# Swapping side chains on a minibinder for an L,D-transpeptidase domain

A proline flanked by two glycines sits in a surface loop of our target, an L,D-TPase catalytic domain-containing protein from Rhodobacterales. Its neighbors have no side chains to cover it, leaving its ring open to a binder such as the 81-residue minibinder followed here. All structures and binding effects below are model predictions and should not be taken as measurements.

Target sequence: MPCTVGRGGVTAQKREGDGATPAGLHRIAQCWYRPDRLPAPAPWARPIGPGDLWCDDPADPGYNLHRRAPLRASHEALRRPDPLYDVLLVIDWNWPKPLAGRGSAIFLHQWRRPGFATAGCIAVARADLLHLAAHAAPGTRLLVPPAIPRFSHARRGAVVTKV

Starting binder: MRYIPLEYWEGKYYLLDFIDDSVKIYIFDSEEDAKKKLREILAKIKKEGYKKEDIKNLNIDEEGNIYAYNYEKGKWEKIEI

That proline is the target's P50, and the binder's strands lie across it and a second proline, P81. At each step, a script makes one or more swaps in the best design so far, and the result is compared with that design.

## E to K at position 7, E to A at position 10, E to M at position 72

These swaps make predicted binding weaker. The binder's E7 forms a salt bridge with target R79, and E10 forms one with target R68, while E72 has no steady contact. The variant has no reliable pose. Losing both bridges, and putting a positive lysine beside R79, is a plausible cause.

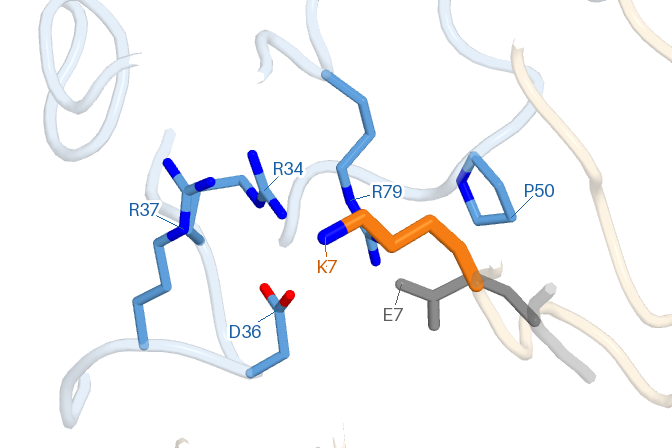
E to K at position 7, overlaid on the earlier pose near target D36, P50 and R79, with the old side chain gray, the new one orange and target residues blue. Here and below, any dashes link polar atoms that lie close in one sampled model; the text counts only contacts that most of the models share.

## W to E at position 9

In the model, this swap leaves the binder holding the target less tightly. W9, on the binder's first strand, rests against target P35 and the stretch from P47 to P50. With glutamate there, no dependable pose emerges. A small charged group is presumably a poor substitute for a broad ring on this largely nonpolar surface.

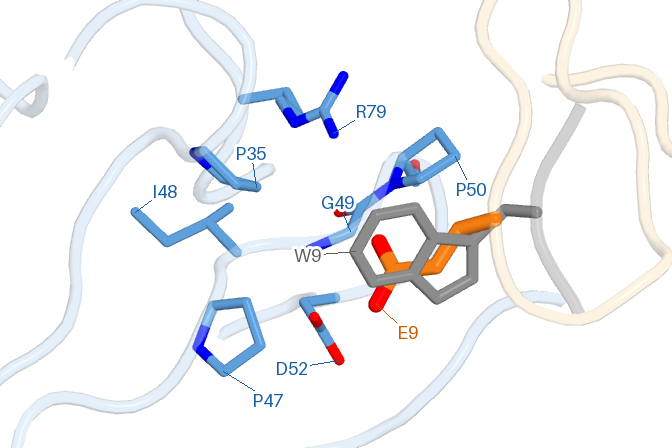
W to E at position 9, overlaid on the earlier pose beside target P35 and P47 to P50.

## Y to R at position 3, I to L at position 27

The predicted call on this pair: it reduces binding. Binder Y3 leans on target P81 and I27 on target A69, but the variant's placement is uncertain. Arginine may be unwelcome near the target's own arginines, or leucine may fit its strand less well.

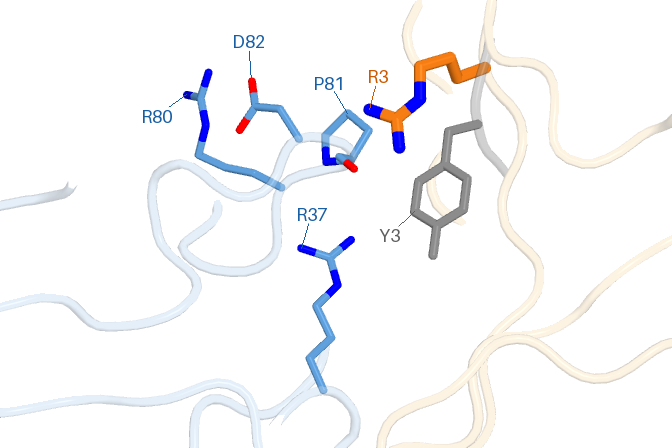
Y to R at position 3, overlaid on the earlier pose near target R37, R80 and P81.

## E to V at position 7, W to D at position 9, Y to E at position 71

This trio weakens computed binding, again without a trustworthy pose. Binder Y71 has no steady contact at this stage, but the other swaps remove the bridge to target R79 and the ring beside target P50. The result fits the earlier loss with an acid at position 9.

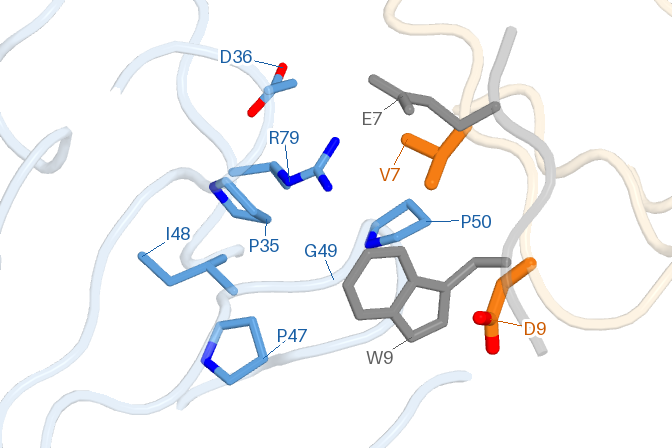
W to D at position 9 and E to V at position 7, overlaid on the earlier pose near target P35, P50 and R79.

## Y to D at position 3, E to S at position 7, I to W at position 27

The binder is expected to hold less tightly after these swaps, and the model cannot place it with confidence. Serine cannot form a salt bridge with target R79, aspartate offers target P81 little nonpolar surface, and tryptophan may crowd target A69. Any of these could be responsible.

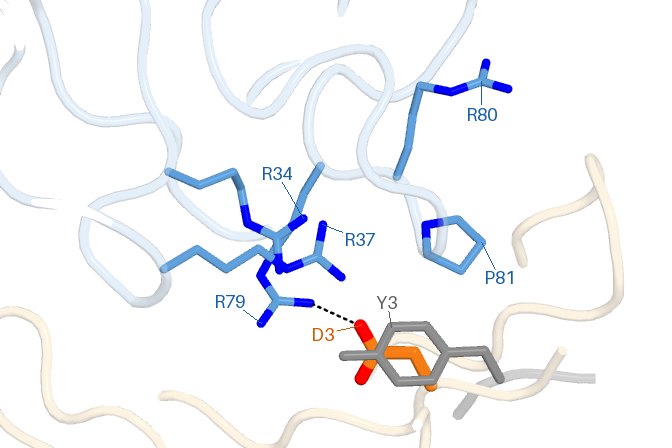
Y to D at position 3, near target R79, R80 and P81.

## P to I at position 5, V to I at position 23

The prediction for this pair: it greatly enhances binding. Binder P5 has no steady contact, whereas I5 nestles against target R79 and P81. Position 23, which grazed target A77, now grazes H75 too. The pose shifts, and binder W9 trades target P35, P47 and I48 for G51, D52 and R68.

Isoleucine suits a strand better than proline and adds nonpolar surface, so position 5 is the likelier source, though neither swap is tested alone. Both carry forward.

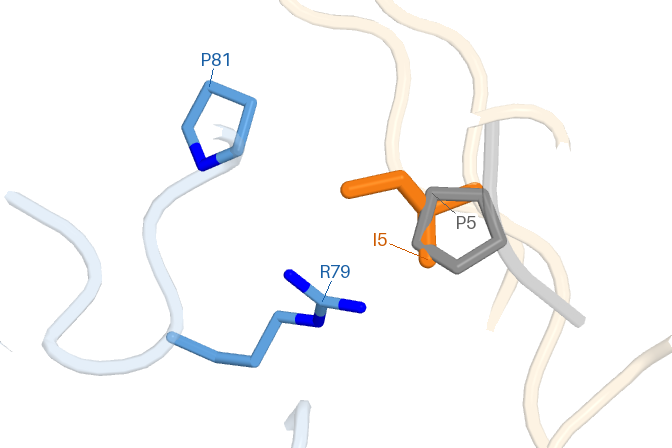
P to I at position 5, beside target R79 and P81.

## E to G at position 7, F to V at position 18, Y to R at position 69

These swaps make modelled binding far weaker. In the shifted pose, binder E7 still pairs with target R79, F18 lies against target A77, R80 and P81, and Y69 rests on target D36. All three side chains are replaced at once and no clear pose remains, so the blame is hard to divide.

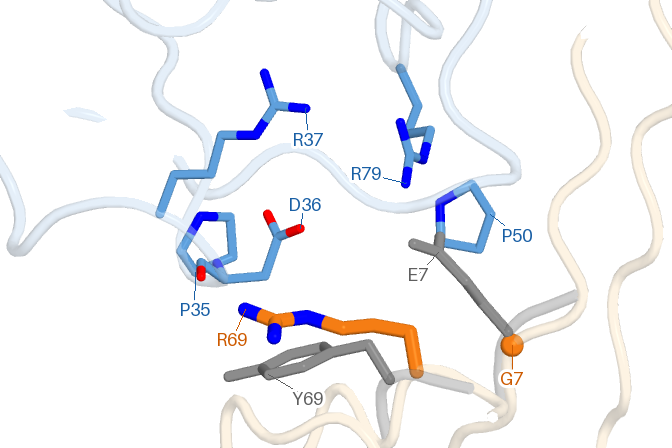
E to G at position 7 and Y to R at position 69, overlaid on the earlier pose near target D36, P50 and R79.

## F to V at position 18

On its own, this swap probably leaves the binder attached far less tightly, with no reliable predicted pose. Valine is hydrophobic too, but seems too short to span target A77, R80 and P81 from the binder's second strand. This swap alone could account for the previous loss.

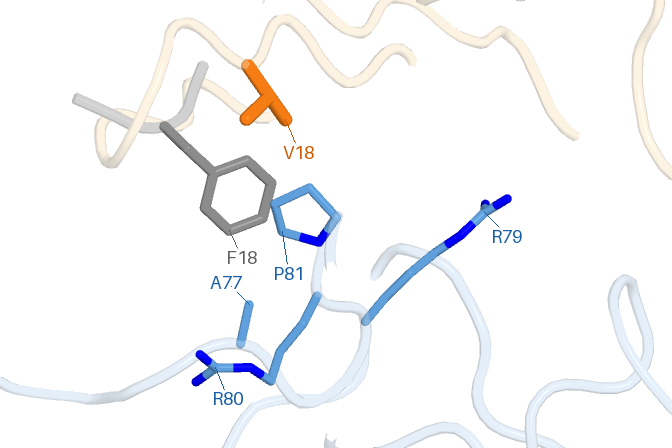
F to V at position 18, among target A77, R79, R80 and P81.

## Y to M at position 3, L to Q at position 16, N to L at position 57

The computed verdict on these three: they sharply reduce binding. Binder L16 sits against target P50 and R79, Y3 touches target P81, and N57 hydrogen-bonds to that proline's backbone. The variant's pose is unresolved. A polar glutamine amid nonpolar packing is one suspect, and the missing hydrogen bond is another.

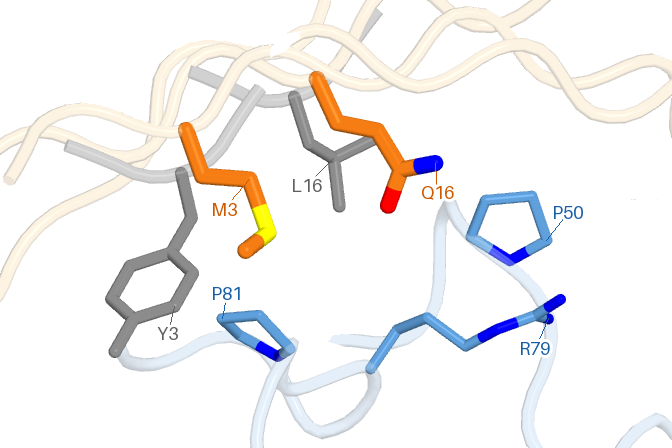
L to Q at position 16 and Y to M at position 3, near target P50, R79 and P81.

## I to L at position 5, E to D at position 10, L to V at position 16

These conservative swaps make predicted binding much weaker. Binder L5 loses target P81 and only brushes R79, V16 hardly reaches target P50, and the shorter D10 drops the bridge to target R68. Binder Y14 gains a hydrogen bond to R68, but W9 loses target G51 and D52. Length and shape appear to matter even when the chemistry is preserved.

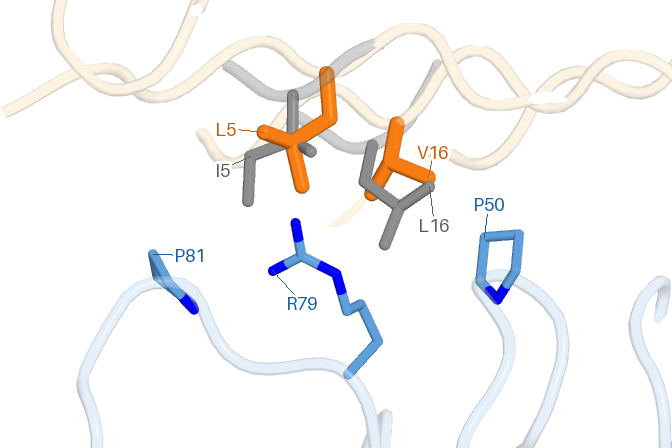
I to L at position 5 and L to V at position 16, beside target P50, R79 and P81.

## G to K at position 74

This swap is expected to leave the binder holding less tightly. Neither residue at this spot on the binder's fifth strand makes steady contact with the target. Binder W9 slips off target G51 and D52, but the contacts do not reveal why.

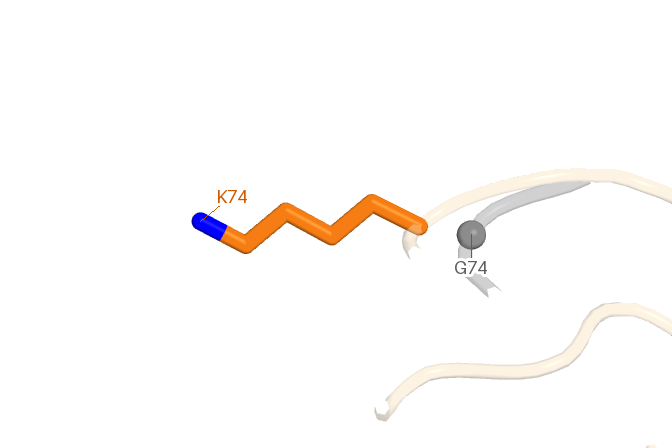
G to K at position 74, with no target residue close enough to draw.

## Y to G at position 3, I to V at position 23, A to I at position 68

The predicted call on this set: it enhances binding. Binder G3 only skims target P81, where tyrosine made fuller contact. Position 23, back to valine, still grazes target H75 and A77, and the binder's position 68 has no steady contact either way.

The contacts do not explain the gain, although I68 might stabilize the binder's fourth strand. Evidently Y3 and I23 are dispensable here. This becomes the best design so far.

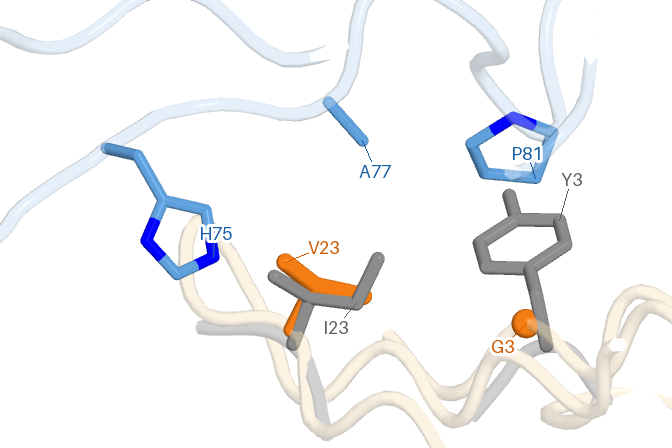
I to V at position 23 and Y to G at position 3, near target H75, A77 and P81.

## G to K at position 74, on the updated binder

This time the swap makes computed binding about the same. The lysine again finds no steady partner on the target, and nothing is lost elsewhere, so its earlier cost may depend on the surrounding sequence. Glycine stays.

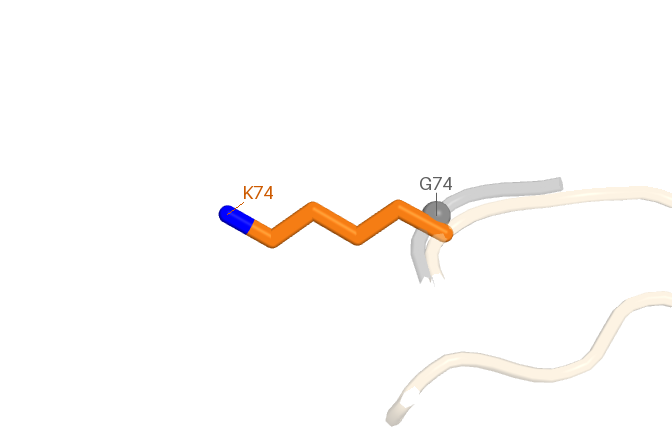
G to K at position 74, with no target residue within drawing range.

## I to V at position 5, Y to F at position 69, Y to F at position 71

In the model, these swaps leave the binder gripping far less tightly. Binder V5 keeps target R79 but loses P81. F69 still rests on target D36, and F71 keeps the tyrosine's contacts with target P35, G49 and P50 while adding R79. The lost reach to P81 echoes leucine at position 5, though the two missing hydroxyls may also matter.

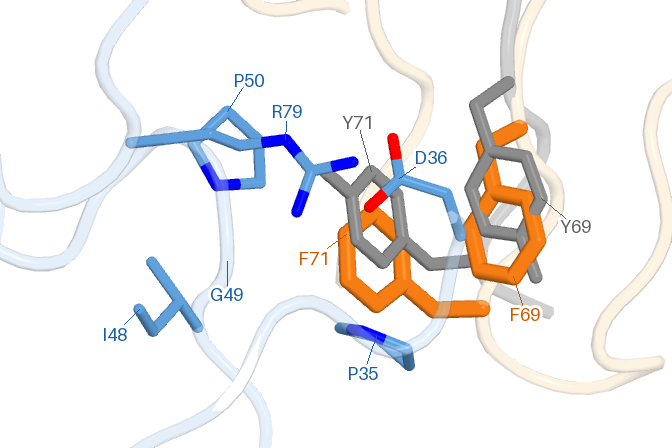
Y to F at positions 69 and 71, near target P35, D36, P50 and R79.

## S to E at position 22, I to E at position 68, E to K at position 72

The prediction for this trio: it greatly reduces binding. None of these binder positions touches the target steadily, before or after. Yet binder W9 leaves target G51, D52 and R68 for P35, while F18 picks up target R80 and Y69 picks up target P83. The effect looks indirect, perhaps because a charge at binder position 68 unsettles the sheet.

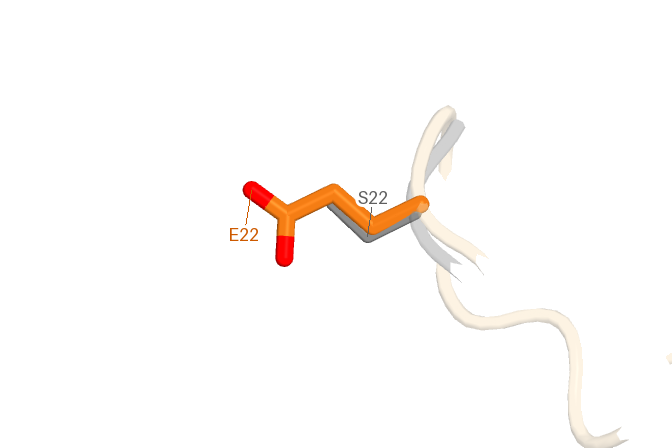
S to E at position 22, with no target residue close enough to draw.

## N to G at position 57

This swap makes predicted binding stronger. By now N57, in a binder loop, has no steady contact with the target. Glycine lightly touches target P81, and the neighboring binder K56 settles against that proline. A smaller, more flexible residue may let the loop draw closer. The swap is kept.

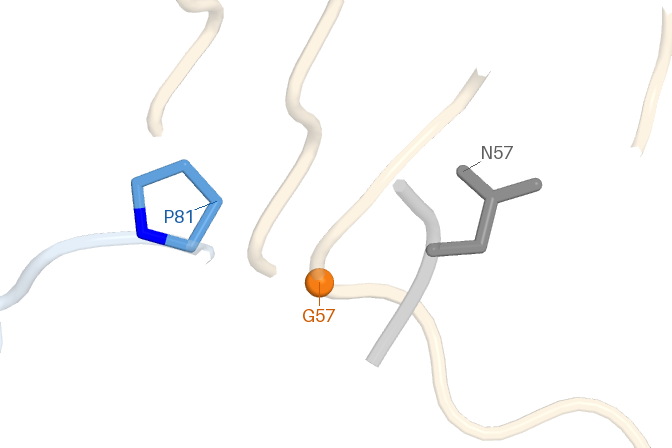
N to G at position 57 beside target P81, with the old binder overlaid on the new pose.

## I to P at position 5, A to K at position 43, G to N at position 57

These swaps probably leave the binder holding far less tightly, and the model finds no convincing pose. Binder A43, in the helix, has no steady contact. The other two swaps remove I5 from target R79, R80 and P81 and undo the helpful glycine, which likely explains the loss.

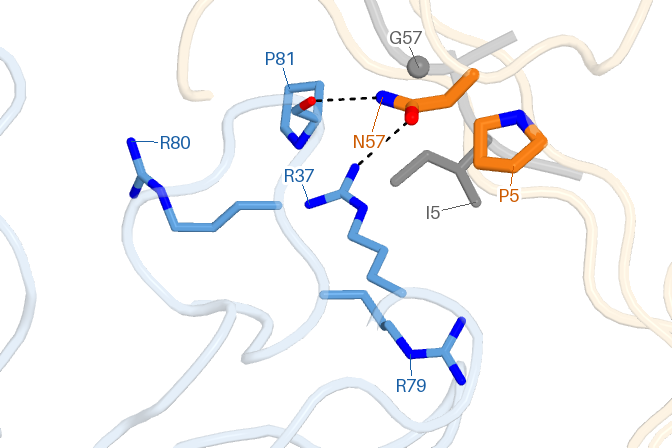
G to N at position 57 and I to P at position 5, near target R79, R80 and P81.

## What this target wants

The best design overall comes from the N to G swap at position 57, and it also carries G3, I5 and I68. It has a confidently modelled interface and is predicted to bind far better than the starting binder.

Final binder: MRGIILEYWEGKYYLLDFIDDSVKIYIFDSEEDAKKKLREILAKIKKEGYKKEDIKGLNIDEEGNIYIYNYEKGKWEKIEI

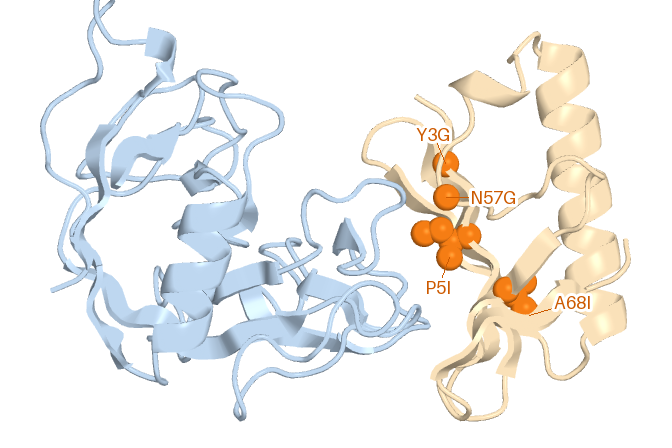
The final complex, with the target pale blue, the binder pale orange and side chains that differ from the start as orange spheres.

The predictions favor close nonpolar packing on two target prolines. Around P50, the binder supplies W9, Y14, L16 and Y71, and designs tend to fare worse when W9 loses target G51 and D52. Around P81, the model favors isoleucine at binder position 5, a large ring at 18 and a glycine at 57, with K56 resting on the proline. Single swaps support W9, F18 and G57, while the case for I5 rests on combined ones.

Glutamates at binder positions 7 and 10 pair with target R79 and R68, and look worth keeping, though neither is changed alone. Binder I25 and I27 cover target A69, and binder Y69 and W76 rest on target D36.

The predictions argue against acids at position 9 and a small side chain at 18. More tentatively, they disfavor shorter or polar residues at 16, and proline, leucine or valine at 5. New charges away from the interface also call for care, since they can disturb the modelled pose without touching the target.